A lone tyrosine stands among the leucines, isoleucines and methionines of this largely helical site. The target is an HTH marR-type domain-containing protein, possibly just one domain of it, and the binder is a 63-residue minibinder that meets it with two helices.

Target sequence: MKNKFDSFEMAMLIKEIYSSTMNILSSSLKESGLTHQQIMVIKIIGHNKEVTISKLCEEMHLAKGTVSGIVQRLESIGYLEKIKYDSDKRNTYVRFSDKGLEFSKEFRMKINNSFDIVFDKFTNEEGERAIEELRRIKDKIKKIN

Starting design: SRMLEFLKSIFESTKALLRMFQRAVEEMEERGDDEEEIRMYKRVVEELKELIEQAKFFIRLFS

Structure prediction before any mutation:
């Protein structure tokens, strides 16, 4: 029996939905205006609260000049502070400013909630209907096995 | 976390798709298939490579 609908189009739509899901996460990064390297510095400091430039180089597998440039740019926009301790004059320590800490919290929350933010244009009824249809498609495909 | 599990699943699934499309391109080139169709498949290969790099970055971010 021939299909009554374009089954190839259905397969292509499923693939496009999958690809679009990954693009949802990427759009949150683009909105920050930060590079991947800048984001990773923010992540490492968020995890450790305070780190040396040497530790950043180790974690990121980057040369000191490169890391110093990244830190300087984040300091210039007001997200980071450099600190020298008298007890450890060989190292430069880096931590969040108040502004940087607030940004880090907002950025993490935004990334974690990316699906909710993108799908905010759906009413609850539209979202529930879409989920029902996707589940129905999944169940019929599994039944063919 | 649910996000990390999701990202790892995406990463593994996308790598499998990449291998399938790369093999398909190789076979199409050996058969001498239509060049426009081969070009379309190569475009999909590049899209999958980008998805893999995105997934790797997010896995690091959430680790």
């Amino acid at each position: 029996m021939k299909n009554k609908f374009d089954s190839f189009e259905m397969a292509m739509l499923i693939k496009e939905i999958y690809s679009s899901t990954m693009n949802i996460l990427s759009s949150s990064l683009k909105e920050s205006g930060l590079t991947h390297q800048q984001i990773m510095v923010i992540k490492i400091i968020g995890h450790n609260k305070e780190v040396t430039i040497s530790k950043l180089c180790e974690e990121m597998h980057l040369a000191k000049g490169t890391v110093s440039g990244i830190v300087q740019r984040l300091e210039s926009i007001g997200y980071l502070e450099k600190i020298k301790y008298d007890s450890d004059k060989r190292n430069t320590y880096v931590r969040f400013s108040d502004k940087g800490l607030e940004f880090s919290k907002e950025f993490r929350m935004k990334i974690n909630n990316s699906f909710d933010i993108v799908f905010d244009k759906f009413t609850n009824e539209e979202g529930e209907r879409a989920i029902e249809e996707l589940r129905r498609i999944k169940d019929k495909i599994k039944k063919i096995n | 976390s649910r996000m990390l599990e999701f990202l790892k699943s995406i990463f593994e699934s996308t790598k499998a798709l990449l291998r399938m499309f790369q093999r398909a391109v190789e076979e199409m080139e050996e058969r001498g298939d239509d060049e426009e169709e081969i070009r379309m498949y190569k475009r999909v290969v590049e899209e999958l490579k980008e998805l893999i790099e995105q997934a790797k970055f997010f896995i690091r971010l959430f680790s």

All structures and binding outcomes here come from computation, and none is measured. Every swap is made in the binder, and each variant is compared with the current lead, which at first is the starting design.

What does V44Q/A55Y/F57V do on the second helix? The variant is predicted to be deleterious. In the current lead, V44 and A55 only graze target K15 and M22, while F57 rests against target L29, H36, I39 and M40. Valine probably leaves that patch underfilled, but the variant has no reliable pose, and the swaps cannot be judged separately.

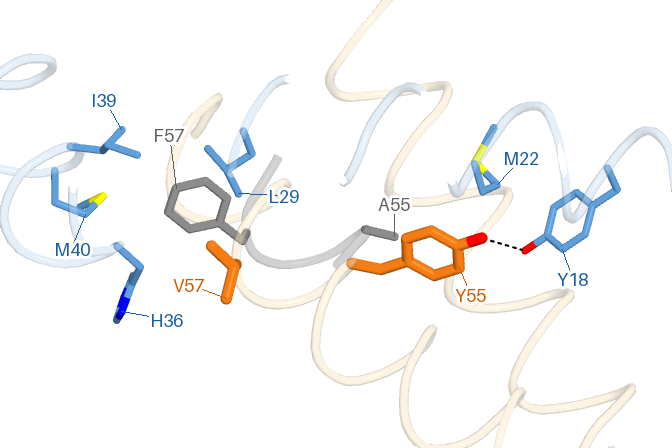
F57V and A55Y near target Y18, M22, L29, H36, I39 and M40, with old side chains gray, new ones orange and target residues blue. Here and below, any dashes link polar atoms that lie close in one sampled model; the discussion ignores those that don't recur across predictions.

How does F62L fare near the binder's C terminus? It is predicted to be neutral and is not kept. Leucine preserves the phenylalanine's contact with target I111 and adds packing and a backbone hydrogen bond with target R108. Elsewhere, binder S1 gains a hydrogen bond to target N112, and binder F58 slips off target L29. A smaller hydrophobic side chain seems adequate here.

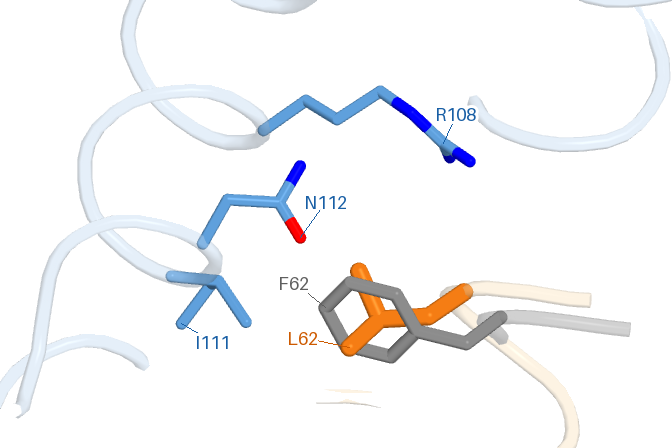
F62L beside target R108, I111 and N112.

What about T14I/L61D/F62S? This comes out behind in the prediction, with no dependable placement. T14 only brushes target Y18, whereas L61 and F62 lie against target K43 and I111. Aspartate could in principle pair with the lysine, but short polar side chains offer little to replace hydrophobic packing, which may be the trouble.

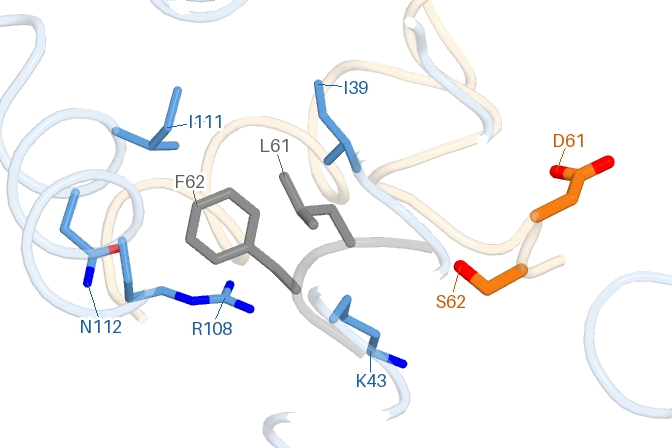
L61D and F62S, laid onto the earlier design's pose, near target I39, K43, R108, I111 and N112.

Does M20I make a difference? The prediction has it level with the current lead, which stays. Neither methionine nor isoleucine touches the target consistently at this first-helix position, and the loss of contact between binder F6 and target T21 has no evident cost.

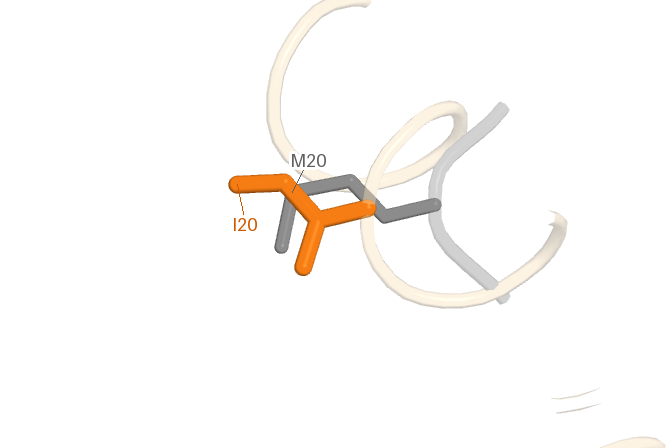
M20I, with no target residue close enough to draw.

What happens with F6L/F58T/F62Y? The combination is predicted to be deleterious, and its pose is uncertain. F6 had covered target T21 and F115, F58 target L25, S26 and L29, and F62 target I111. Shrinking the first two and adding a hydroxyl to the third plausibly suits these mostly nonpolar surfaces less well.

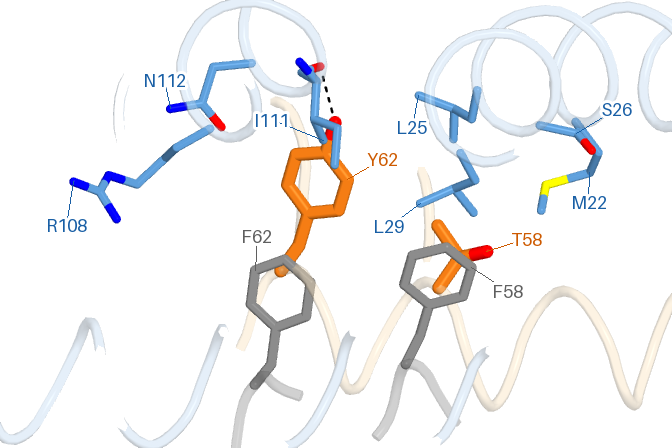
F58T and F62Y among target M22, L25, S26, L29, R108, I111 and N112.

And L61Q on its own? It falls behind in the prediction. Leucine leans on target K43, and with glutamine the binder no longer docks convincingly. A lysine has a long hydrocarbon stem beneath its charge, so the likely inference is that this spot rewards nonpolar packing.

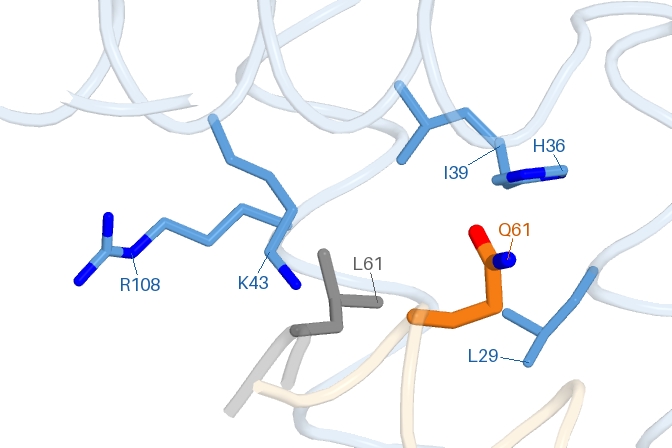
L61Q near target L29, H36, I39, K43 and R108.

Where does I10L/F58V/L61K land? It is predicted to be deleterious, again without a trustworthy pose. I10 had touched target Y18 and M22. Valine removes the ring that F58 lays across target L25, S26 and L29, and K61 would bring a positive charge near target K43. Any of these changes could contribute.

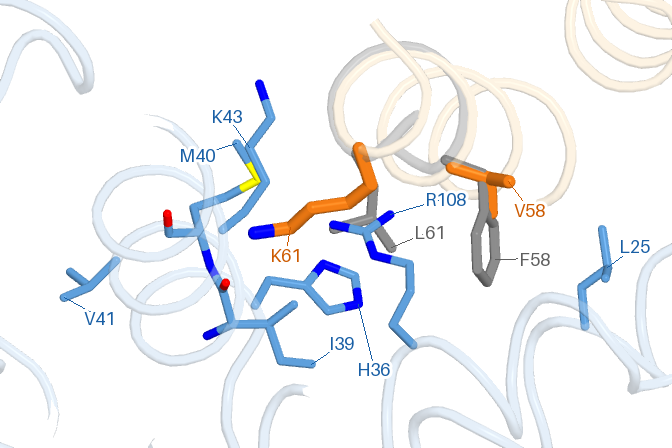
F58V and L61K, laid onto the earlier design's pose, near target L25, H36, I39, M40, V41, K43 and R108.

What comes of I10M/F11Q/L48F? It comes out far ahead in the prediction and becomes the current lead. M10 keeps the old isoleucine's contact with target Y18, though not with target M22. F11 and L48 had no lasting contacts, but Q11 now hydrogen-bonds to Y18 and F48 packs against target M12 and K15. Binder L7 gains a backbone hydrogen bond to Y18 and contact with target L25, while binder S13 reaches target I141. Serving both the tyrosine's ring and its polar character may explain the gain, though this variant cannot divide the credit.

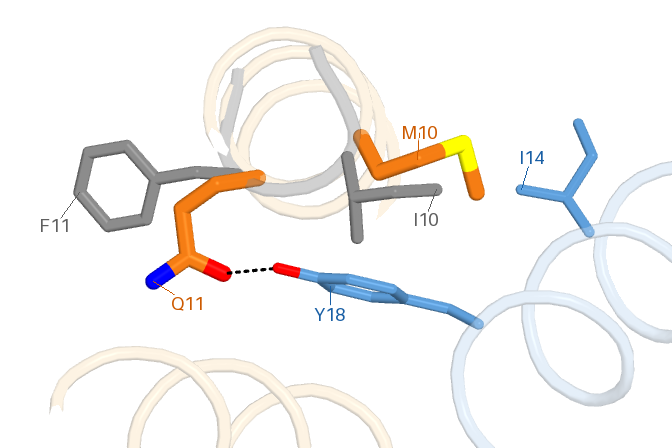
I10M and F11Q beside target I14 and Y18, with the old binder laid onto the new pose.

How does the current lead respond to T14L/L61W/F62L? The set is predicted to be strongly deleterious, and no clear pose emerges. Before the swaps, T14 touches target Y18, L61 target I39 and K43, and F62 target L25, I111 and N112. F62L was neutral in the starting design, so suspicion falls on the added bulk at 14 or 61, though the background has since changed.

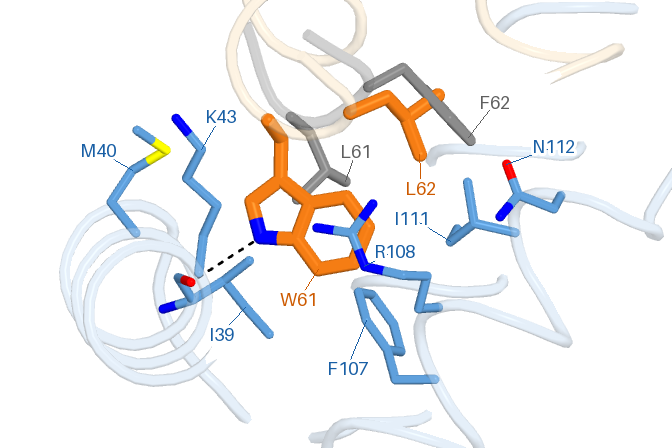
L61W and F62L near target I39, M40, K43, F107, R108, I111 and N112.

What is the effect of L17W? It lands far behind in the prediction. Leucine sits against target A11 and I14, while tryptophan keeps I14 and exchanges A11 for target I141. Binder L7 shifts from target L25 to M22, and both L7 and Q11 lose their hydrogen bonds to target Y18. The large ring appears to nudge the first helix out of position.

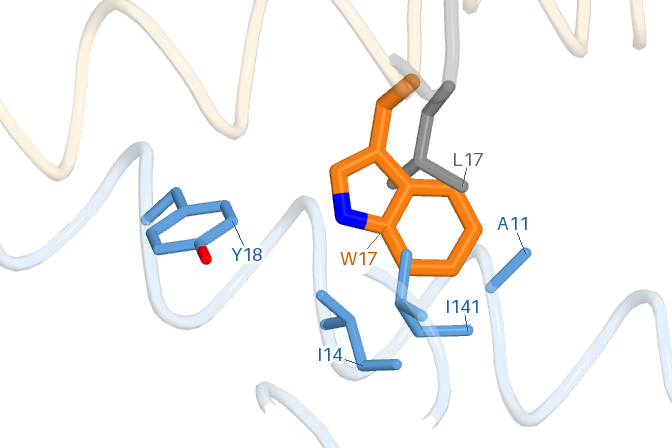
L17W among target A11, I14, Y18 and I141.

What does S13I bring? It is predicted to be strongly beneficial and is carried into the current lead. Serine touches only target I141, whereas isoleucine also reaches target I14 and K138. A branched hydrocarbon suits a space bordered by isoleucines and a lysine stem, so better filling is the probable reason.

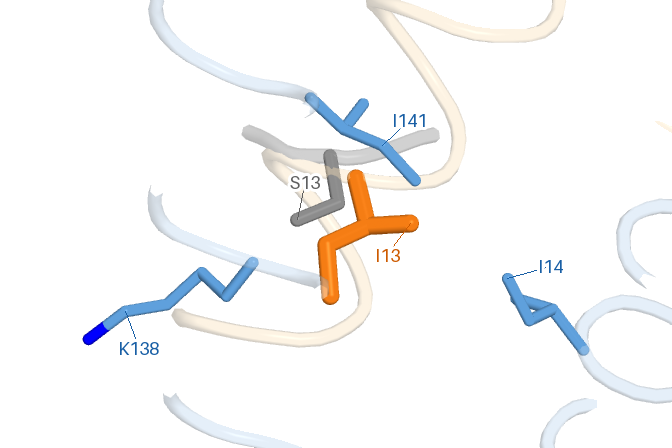
S13I beside target I14, K138 and I141.

How about F57L/F58R/F62E? The prediction puts this far behind, with no credible docking. These phenylalanines cover a stretch that includes target M22, L25, L29, I39, M40 and I111. Trimming one ring and replacing the others with charged groups probably strips away much of that hydrophobic fit.

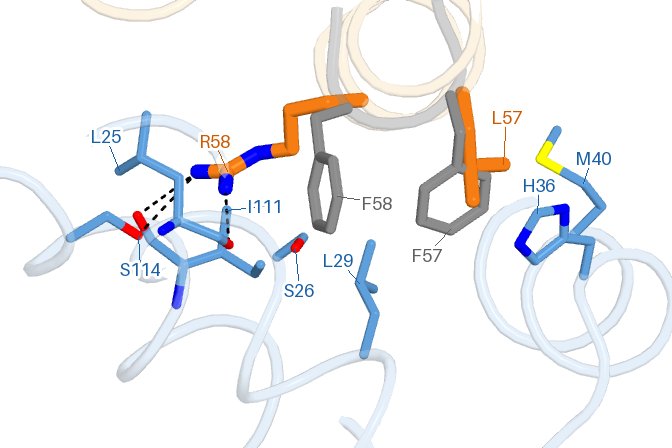
F58R and F57L near target L25, S26, L29, H36, M40, I111 and S114.

What follows from L7S/L51Y/F57H? A large deleterious effect is predicted, and the pose is unresolved. L7 had bonded to target Y18 through its backbone, which serine could also do in principle. L51 had nestled against target K15, Y18 and S19, where tyrosine may be too large, and histidine is more polar than the F57 ring beside target L29 and I39. No single cause is isolated.

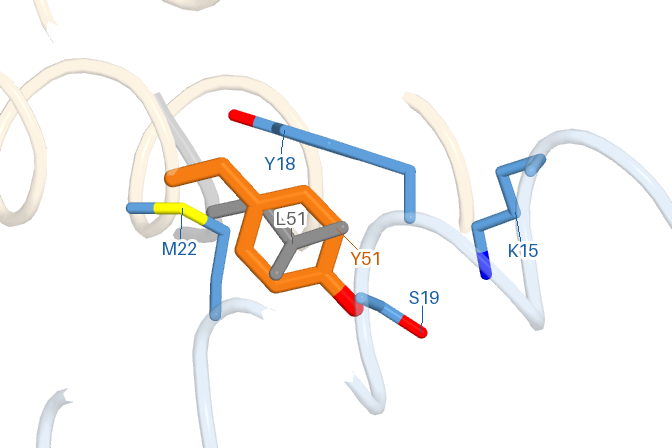
L51Y beside target K15, Y18, S19 and M22.

How does T14F compare? It comes out well behind in the prediction. Both side chains touch target Y18, but with phenylalanine the tyrosine loses its hydrogen bonds to binder L7 and Q11, and instead packs and bonds with binder Q54. Binder L51 also leaves target S19. Extra bulk seems to rearrange the tyrosine's surroundings, consistent with the earlier setbacks that included isoleucine or leucine here.

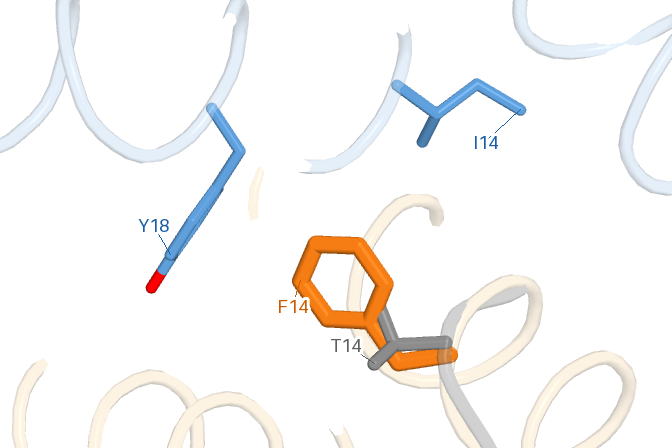
T14F next to target I14 and Y18.

What results from R2W/S9K/E47M? The variant is predicted to be deleterious. R2 only skims target I131, while W2 packs against it and target F119. K9 loses serine's faint contact with target K138. M47 still touches target K15 but cannot form the glutamate's salt bridge, and binder R19 loses its hydrogen bond to target N145. These polar losses may outweigh the new packing, which also includes binder F6 against target L134.

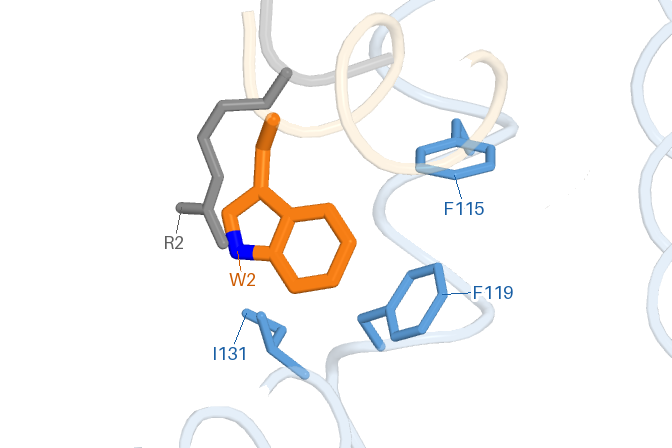
R2W near target F115, F119 and I131.

What does M10I, a return to the starting residue, do? It is predicted to be strongly deleterious. Isoleucine still touches target Y18, but binder L7 loses its backbone bond to that tyrosine. Far away, binder F62 parts from target L25 and binder S63 from target K43. Flexible, unbranched methionine may let the whole binder seat better. This shows that M10 matters in the current lead, without establishing that it alone produced the earlier gain.

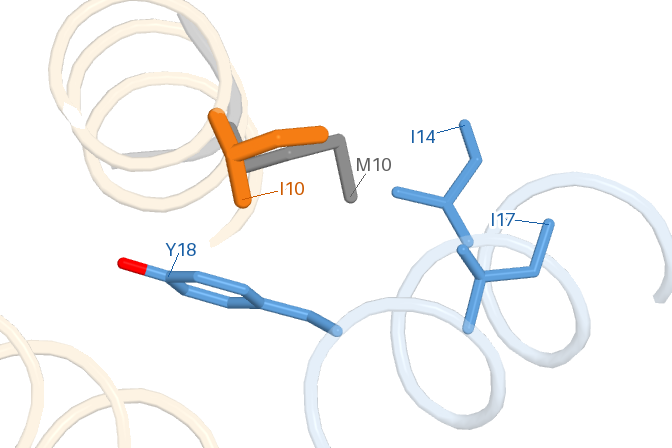
M10I beside target I14, I17 and Y18.

Where does I13V/M40I/L51W come out? It trails by a wide margin in the prediction. V13 gives up the isoleucine's contacts with target I14, K138 and I141, and binder I40 lacks the methionine's light touch on target F8. W51 keeps target Y18 and S19 but moves from K15 toward M22 and N23. Binder L7 and Q11 lose their bonds to Y18, so crowding at 51 and underfilling at 13 are both plausible causes.

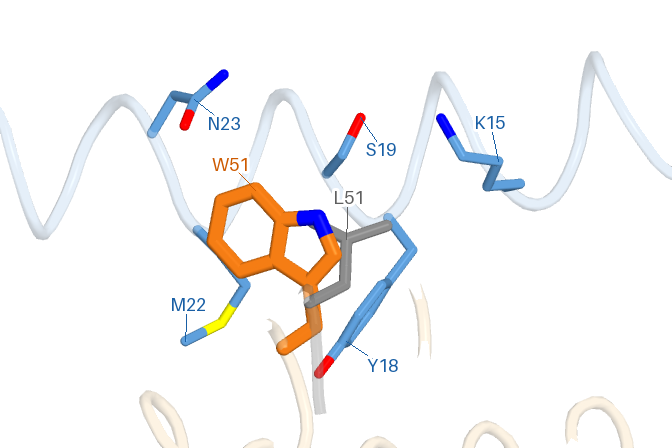
L51W among target K15, Y18, S19, M22 and N23.

What does L51D change? It is predicted to be markedly deleterious. Aspartate forms a salt bridge with target K15, hydrogen-bonds to target S19 and touches target M22, but gives up leucine's packing on target Y18. Binder I13 and A55 lose contact with target I14 and M22, respectively, and binder R60 loses its salt bridge to target E59. The new polar bonds probably fail to repay the cost of shielding a charge from water and uncovering the ring.

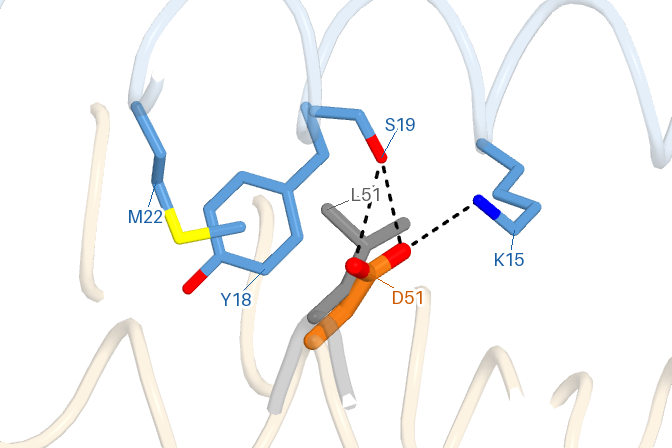
L51D beside target K15, Y18, S19 and M22.

Which design is best overall? It is the one carrying I10M/F11Q/S13I/L48F, which comes out far ahead of the start in the prediction and has a confidently modelled interface.

Final sequence: SRMLEFLKSMQEITKALLRMFQRAVEEMEERGDDEEEIRMYKRVVEEFKELIEQAKFFIRLFS

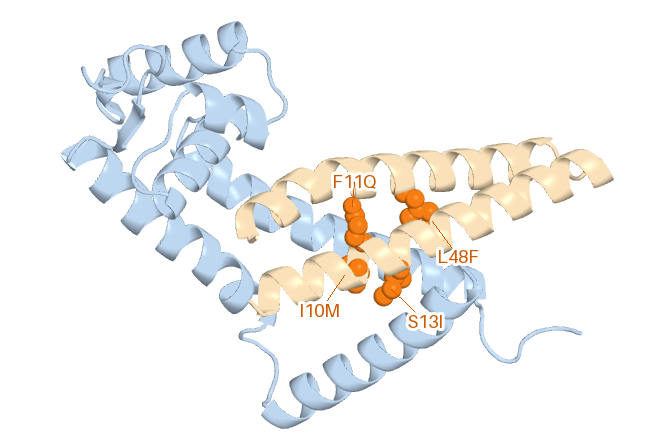
The final complex, with the target pale blue, the binder pale orange and side chains that differ from the start as orange spheres.

So what does this target want from a binder? The predictions favor a close fit around target Y18, with hydrogen bonds from binder Q11 and the L7 backbone, and packing from flexible M10, small T14 and nonpolar L51. Nearby, they favor isoleucine at binder position 13, against target I14, K138 and I141, and leucine at 17, against target A11 and I14. Binder F48 and E47 meet target K15 with packing and a salt bridge, though neither is tested alone.

At the binder's C-terminal end, the predictions favor hydrophobic side chains: F57 and F58 over the patch around target L25, L29, I39 and M40, L61 against target K43, and F62 against target I111, where leucine also serves in the starting design. The case for the rings at 57 and 58 rests on combined swaps. The predictions disfavor large aromatics at binder positions 14 and 17, and probably 51, along with isoleucine at 10, aspartate at 51 and polar residues at 61. A new contact is not expected to help if it displaces the fit already made around the tyrosine.